Biochemist: The target is a Coenzyme Q-binding protein COQ10 START domain-containing protein from Ochrophyta, possibly just one domain of it: MKQIEDPSGLKTGLCVQDISSPSTDVWSQILSFNSYVGKVPKLKTCETYETKDEGEFKRIKVKMVIGVLPGYSYTCFYDHKYYKDKNSLTWSLDYEEYSDFDDVQGHWHVEDLEERRCRVFYAADLKMRGKVPGPVMNILSKKALREATGWVKRESEKATKARREGPAIPGGALPQQ

The starting design is a 69-residue minibinder: PTFEEDAREFLESSRENNPRRLFNAISAILGDGDMSWLDDEEKAFVEVLRKVVEENRERILEVYREFAQ

Folding the sequences together gives this model.
């Protein structure tokens, strides 16, 4: 599946990836927030600070620090709701904390295709106003969608292969525009 | 736009929009900051930014005094 761009362009980022892993391996990667550093490009800090079972969903609050340039970073506190029965994770800012973005929200959704394949949907809506210098906005927007999503395919397929057969060859390139 | 134009825009806009974040960036750029986490284009931009910062060092240091301890 190809990356799908919102018709309005910069307002909403949309990504769809077909991953050669069971959905359980994909969710294992998405939900392991404490292991994101080193997997997600430009992520300096990723620390879970609250986890609570709310019945219908599991709430997971995560602090993330995203580096843009040396010494120039953004800190955001995210409130995730994991709906296991719906194969979905929604997230927004934790409004009880101070985050550097004006607002951001989004979701992951996973659809089982075959026993060893799934389709992963990602959407994010970022609200950044004239408080962000243009060159910083270019860095954040030009690569952000690919950097926020591509690691999931890479890390999931690596884990699947390692479990079955040992070391895997790194995943191939995705189509680019 | 050229990296030099972008670097000057970064400095001007950041000074007005988030001077604390700019102070931290200038400190890291003038220091021995690790850049291994940046791609090649971003590294090239940082090198130009470092040059522009050096060209404006005295003005920038006056701004720094507002945030230094």
């Amino acid at each position: 599946m190809k990356q799908i761009e919102d018709p309005s362009g910069l307002k909403t980022g949309l990504c769809v990836q077909d991953i050669s892993s069971p959905s359980t391996d994909v969710w294992s990667q998405i939900l392991s927030f404490n292991s994101y550093v080193g997997k997600v490009p430009k992520l300096k800090t990723c620390e879970t600070y609250e986890t609570k079972d709310e019945g219908e969903f599991k709430r997971i609050k995560v602090k993330m620090v995203i580096g843009v340039l040396p010494g120039y970073s953004y800190t955001c506190f995210y409130d995730h709701k994991y709906y296991k029965d719906k194969n979905s994770l929604t997230w927004s800012l934790d409004y009880e904390e101070y985050s550097d973005f004006d607002d951001v929200q989004g979701h992951w959704h996973v659809e089982d295709l075959e026993e060893r394949r799934c389709r992963v949907f990602y959407a994010a809506d970022l609200k950044m106003r004239g408080k962000v210098p243009g060159p910083v906005m270019n860095i954040l927007s030009k690569k952000a969608l690919r950097e926020a999503t591509g690691w999931v395919k890479r890390e999931s397929e690596k884990a699947t292969k390692a479990r079955r057969e040992g070391p895997a060859i790194p995943g191939g390139a995705l189509p680019q525009q | 736009p050229t990296f030099e134009e972008d670097a000057r825009e970064f400095l001007e806009s950041s000074r007005e929009n988030n001077p604390r974040r700019l102070f931290n960036a200038i400190s890291a750029i003038l220091g021995d900051g690790d850049m291994s986490w940046l791609d090649d284009e971003e590294k090239a931009f940082v090198e130009v930014l470092r040059k522009v910062v050096e060209e404006n060092r005295e003005r920038i240091l006056e701004v720094y005094r507002e945030f230094a301890q």

How does it sit?

Structural biologist: All the structures and binding outcomes here are computed, and none is measured. Three binder helices and a loop meet the target. Binder F10, A25, A28, W37 and F45 cover a largely nonpolar patch around target L69, P70 and Y72, with F10 also reaching P133 and V136. Binder R21 forms a salt bridge with target D100, while binder E41 and E42 pair with target lysines.

Biochemist: What happens when the binder gets F10Y and R21N?

Structural biologist: Predicted binding is weaker, and the variant has no reliable placement. Tyrosine adds a hydroxyl to a ring lying among target L69, Y72, P133 and V136. Asparagine lacks the charge that paired R21 with target D100. Either mutation could be responsible.

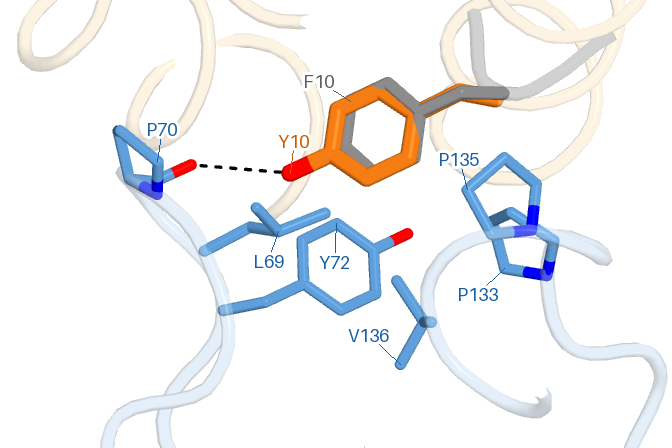
F10Y near target L69, Y72, P133 and V136, with the old side chain gray, the new one orange and target residues blue. These views use one predicted model apiece and draw its polar contacts as dashes; the text counts only contacts that most of the models share.

Biochemist: And N24D with E42K?

Structural biologist: That scores far below the parent sequence, with no dependable pose. Binder N24 only grazed target G71, but E42 formed salt bridges with target K42 and K143. Putting a positive charge beside those lysines is the likelier problem.

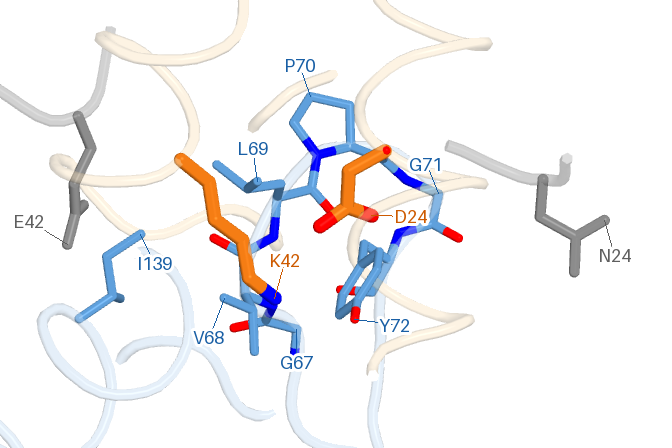
E42K and N24D laid onto the earlier pose, with target G67 through Y72 and I139.

Biochemist: How about S13K, N17E and E42N?

Structural biologist: Predicted binding is much weaker, and the docking is uncertain. Neutral asparagine cannot keep E42's salt bridges. Binder S13 lay against target P133 and N17 against K131, and both become larger and charged, so the cause cannot be isolated.

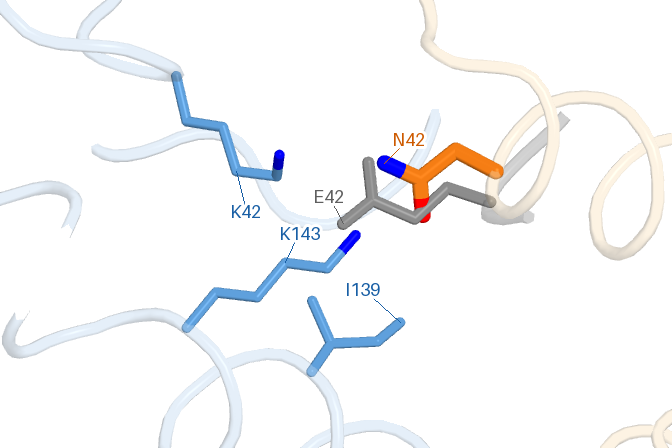
E42N laid onto the earlier pose, near target K42, I139 and K143.

Biochemist: What if E42N comes with D6E and F10L?

Structural biologist: This also scores far below the parent sequence, without a trustworthy pose. Besides losing the charge at 42, the binder lengthens the acid beside target P135 and trades F10's ring for leucine, which may cover the nonpolar patch less fully.

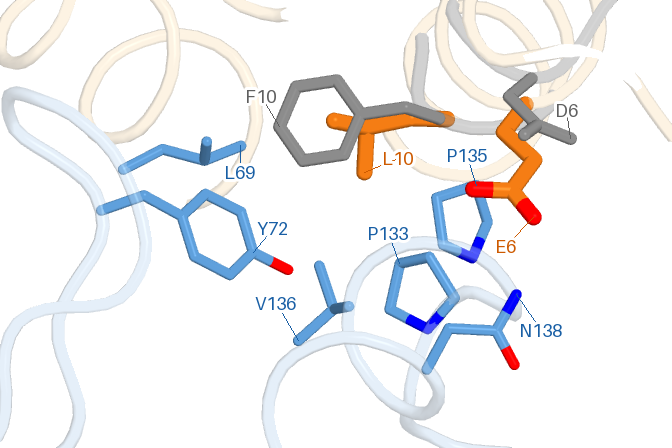
F10L and D6E laid onto the earlier pose, near target L69, Y72, P133 and P135.

Biochemist: What do F45S and L49D do in helix 3?

Structural biologist: They leave predicted binding much weaker and the placement unresolved. Binder F45 rested on target L69, and serine offers little nonpolar surface. L49 had no consistent target contact, so a charge there might instead disturb the binder's own packing.

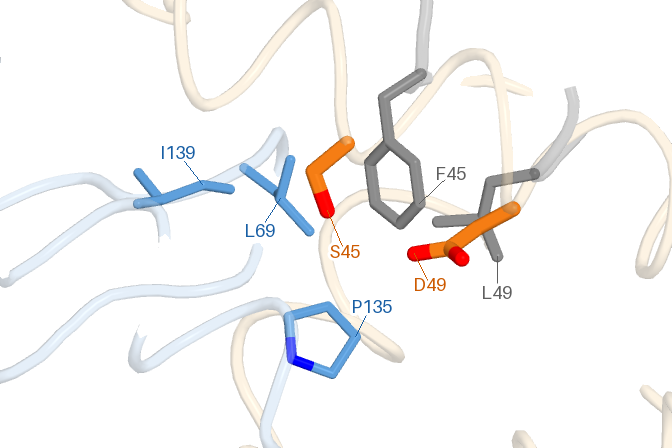
F45S and L49D laid onto the earlier pose, with target L69, P135 and I139.

Biochemist: And F10G, R21A and A25N together?

Structural biologist: The variant scores below the parent sequence and finds no convincing pose. It removes F10's ring and R21's link to target D100, and makes a small nonpolar contact with target Y72 polar. The contacts don't explain why the drop is milder than the last one.

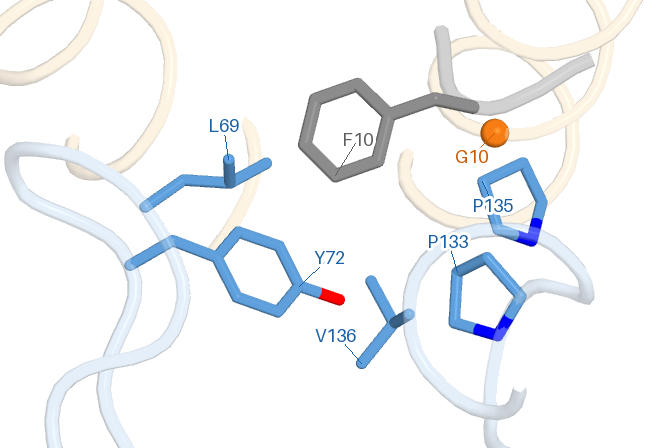
F10G laid onto the earlier pose, near target L69, Y72, P133 and V136.

Biochemist: How do N18Q and R21K fare?

Structural biologist: Predicted binding is stronger, and this becomes the parent sequence. Lysine keeps arginine's salt bridge to target D100, hydrogen bond to the S73 backbone and contact with Y72, though contact with Y74 fades. Binder N18 had no regular partner, whereas the longer Q18 brushes target Y72, Y74 and K131. Added reach with the charge preserved may explain the gain.

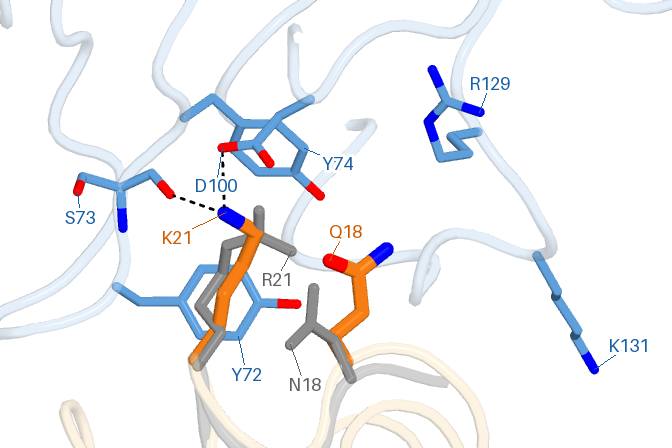
R21K and N18Q near target Y72, S73, Y74, D100 and K131.

Biochemist: From there, what about E9L and K21V?

Structural biologist: That scores far below the new parent sequence, with no reliable docking. Binder E9 only skimmed target G134 and P135. Valine at 21 can supply neither the salt bridge nor a side-chain hydrogen bond, making it the stronger suspect.

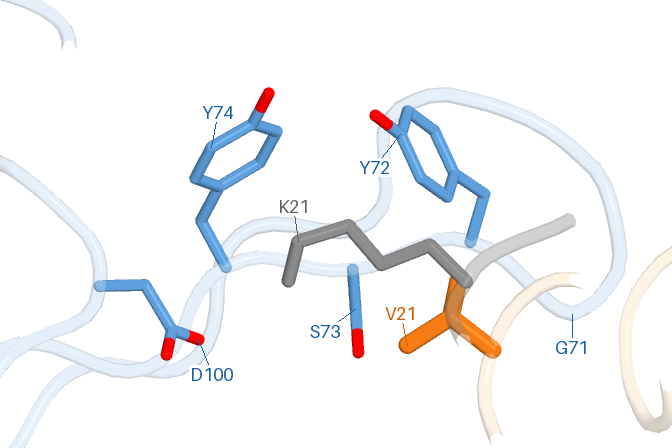
K21V near target Y72, S73 and D100.

Biochemist: And N17Q, Q18A and A25D?

Structural biologist: Predicted binding is much weaker, and the pose is uncertain. Binder N17 and Q18 made only light contacts around target K131. A25 sat against target Y72, where a charged group may be costly to shield from water, though the other mutations could contribute.

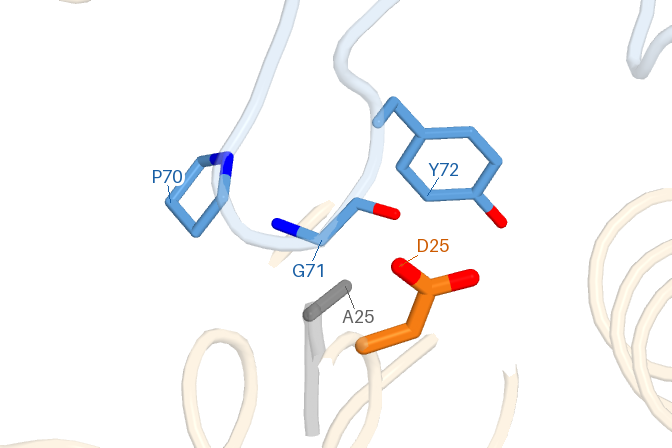
A25D near target P70, G71 and Y72.

Biochemist: What comes of A25E with F45N?

Structural biologist: It scores below the parent sequence, and the binder shifts. Position 25 leaves target Y72 and just grazes L140; position 45 leaves target L69 and P135 and just grazes I139. Binder F3 now meets target V136 and I139, and E9 replaces F10 against target P133. Making two nonpolar contacts polar probably unsettles the original fit.

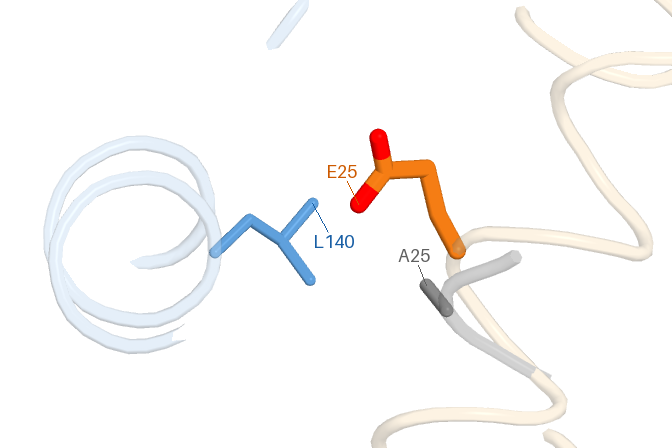
A25E near target L140, with the old binder laid onto the new pose.

Biochemist: How about D6L, F10G and N17D in helix 1?

Structural biologist: Predicted binding is much weaker, with no credible placement. Glycine removes F10's nonpolar bridge between target L69 and P133, and is poor at holding a helix. The mutations beside target P135 and K131 may matter too.

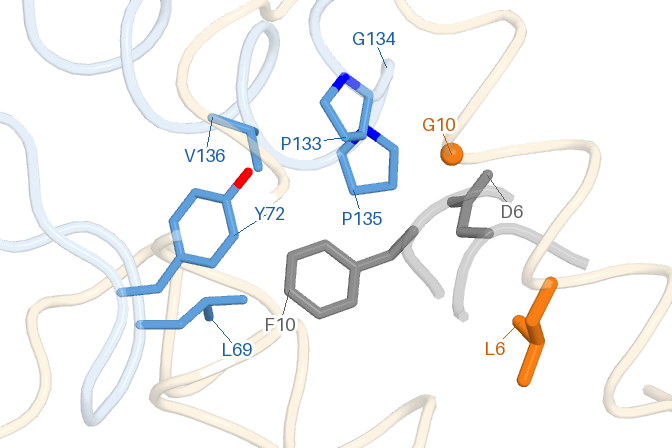
F10G and D6L laid onto the earlier pose, near target L69, Y72, P133 and P135.

Biochemist: And D6Q with G33A?

Structural biologist: This scores above the parent sequence and replaces it. Binder Q6 lies against target P135 as the aspartate did, but without a charge. Alanine in the binder's loop adds a light touch on target P70, where glycine had no lasting contact. Both plausibly suit a nonpolar proline, and neither can be credited alone.

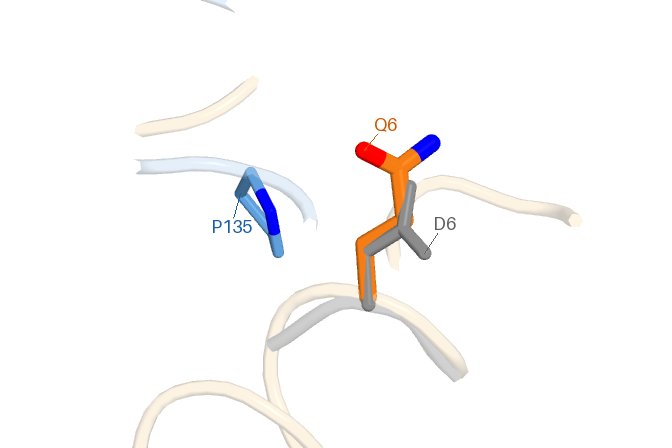
D6Q beside target P135.

Biochemist: What do K21Y, N24S and A28L give?

Structural biologist: Much weaker predicted binding, in a different pose. Y21 loses the salt bridge, lying along target D100, F101, D102 and M128 and hydrogen bonding to the D102 backbone. Position 24 leaves target G71 and skims Y74. L28 leaves target P70 for V68, Y74, F101, L140 and K143. Added bulk and lost charge may displace helix 2, and the new contacts don't compensate.

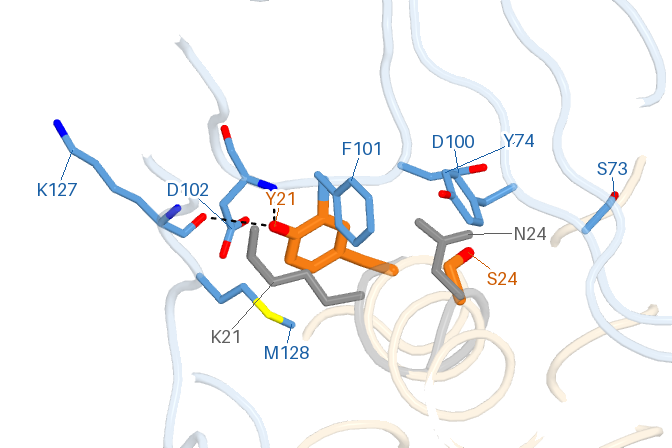
K21Y and N24S near target Y74, D100, F101 and D102, with the old binder laid onto the new pose.

Biochemist: What if A25E is paired with F45M?

Structural biologist: It scores far below the parent sequence, and no pose is dependable. Methionine keeps position 45 nonpolar, but lacks the ring that met target L69 and P135. Glutamate again replaces the alanine against target Y72. The contacts don't show why this falls further than the pairing with F45N.

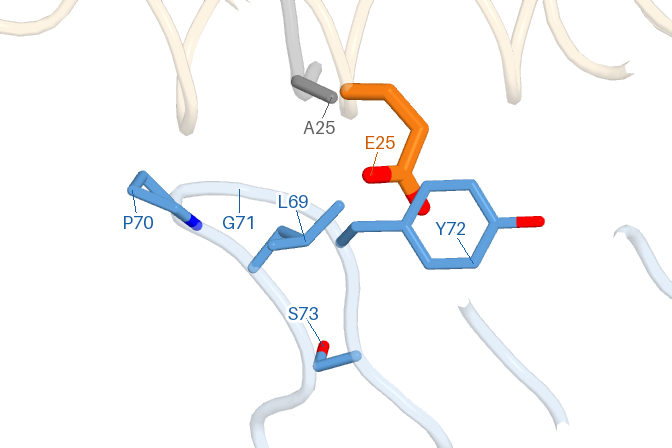
A25E laid onto the earlier pose, near target P70, G71 and Y72.

Biochemist: And S13V, S14M and W37E?

Structural biologist: Predicted binding is much weaker. Binder W37 covered target K42 and G67 through P70, whereas glutamate only brushes K42. V13 extends its contact from target P133 to K131 and V132, and M14 trades a hydrogen bond to target Y72 for packing against Y72 and P133. Binder A33 settles against target P70, while N24 leaves G71. Losing tryptophan's broad face probably outweighs the additions.

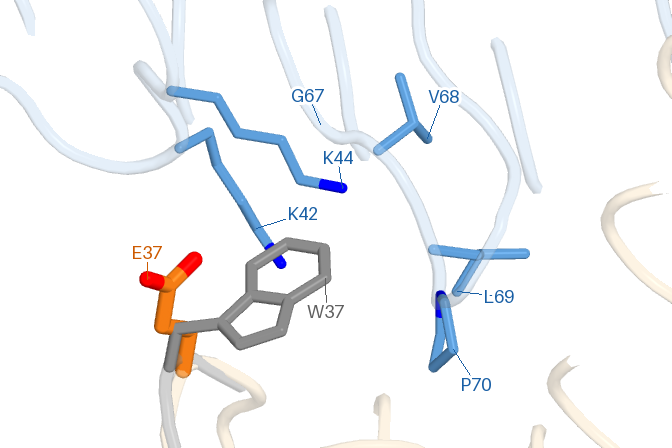
W37E near target K42, V68, L69 and P70.

Biochemist: How do Q6S, L22G and N24D fare?

Structural biologist: They score above the parent sequence and are carried forward. Binder S6 touches target P135 more lightly, G22 grazes target Y72 as leucine did, and D24 keeps the contact with target G71. Binder S14 loses its hydrogen bond to target Y72, so the contacts don't explain the gain. N24D is tolerated here, which points toward E42K in their earlier pairing.

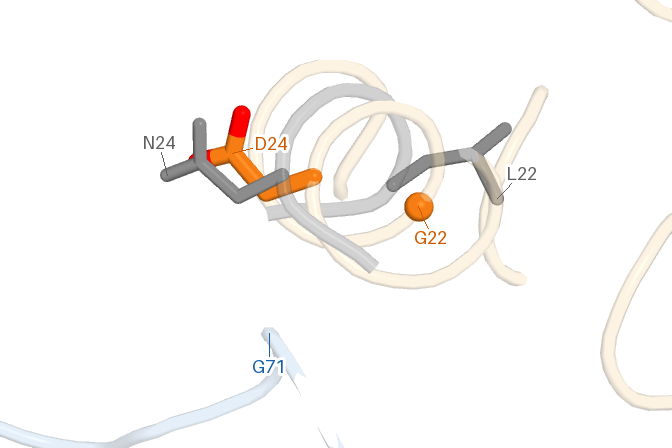
N24D and L22G, with target G71.

Biochemist: And N17I with I29N?

Structural biologist: Predicted binding is much weaker, and the placement is unreliable. Binder N17 lay against target K131, which isoleucine may fit less well. I29 had no persistent target contact, so asparagine there may harm the binder's fold.

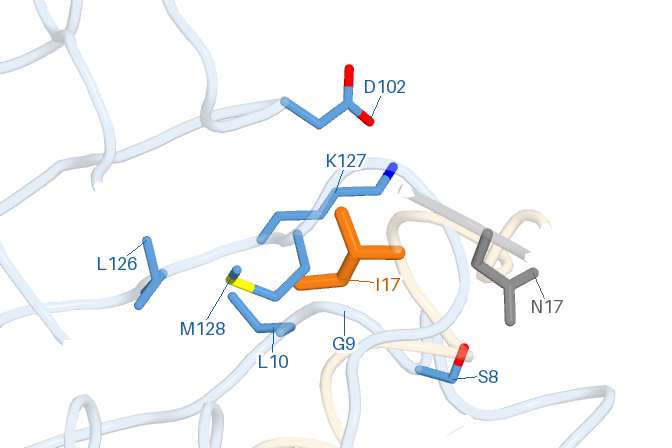
N17I laid onto the earlier pose, with target D102, L126, K127 and M128.

Biochemist: Which design comes out best overall?

Structural biologist: The one carrying D6S, N18Q, R21K, L22G, N24D and G33A relative to the start. Its predicted binding is far stronger than the starting design's, with a confidently modelled interface: PTFEESAREFLESSRENQPRKGFDAISAILGDADMSWLDDEEKAFVEVLRKVVEENRERILEVYREFAQ

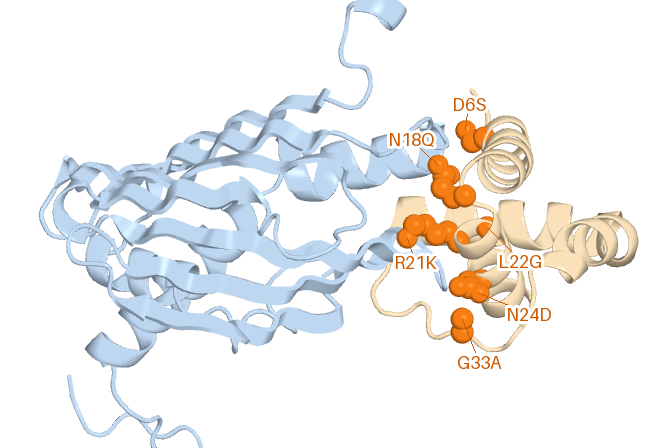
The final complex, with the target pale blue, the binder pale orange and side chains that differ from the start as orange spheres.

Biochemist: So what does this target want from a binder?

Structural biologist: The predictions favor a nonpolar center: binder F10 against target L69, Y72, P133 and V136, W37 across G67 through P70, and F45 against L69 and P135. Between these aromatics, they favor small alanines at binder 25 and 28, facing target Y72 and P70.

Around that center, they favor matched polar groups. Binder 21 suits a long, positive side chain that reaches target D100 and the S73 backbone. In the final model, binder Q18 hydrogen bonds to target Y72 and the K131 backbone, while binder D39, E41 and E42 pair with target K143, K142 and K42, respectively. Binder positions 6, 22, 24 and 33 accept some change.

The predictions disfavor replacing the aromatics, putting polar groups at 25, removing the charge at 21 or 42, and making binder I29 or L49 polar. Since every variant combines mutations, each preference for a single position remains an inference.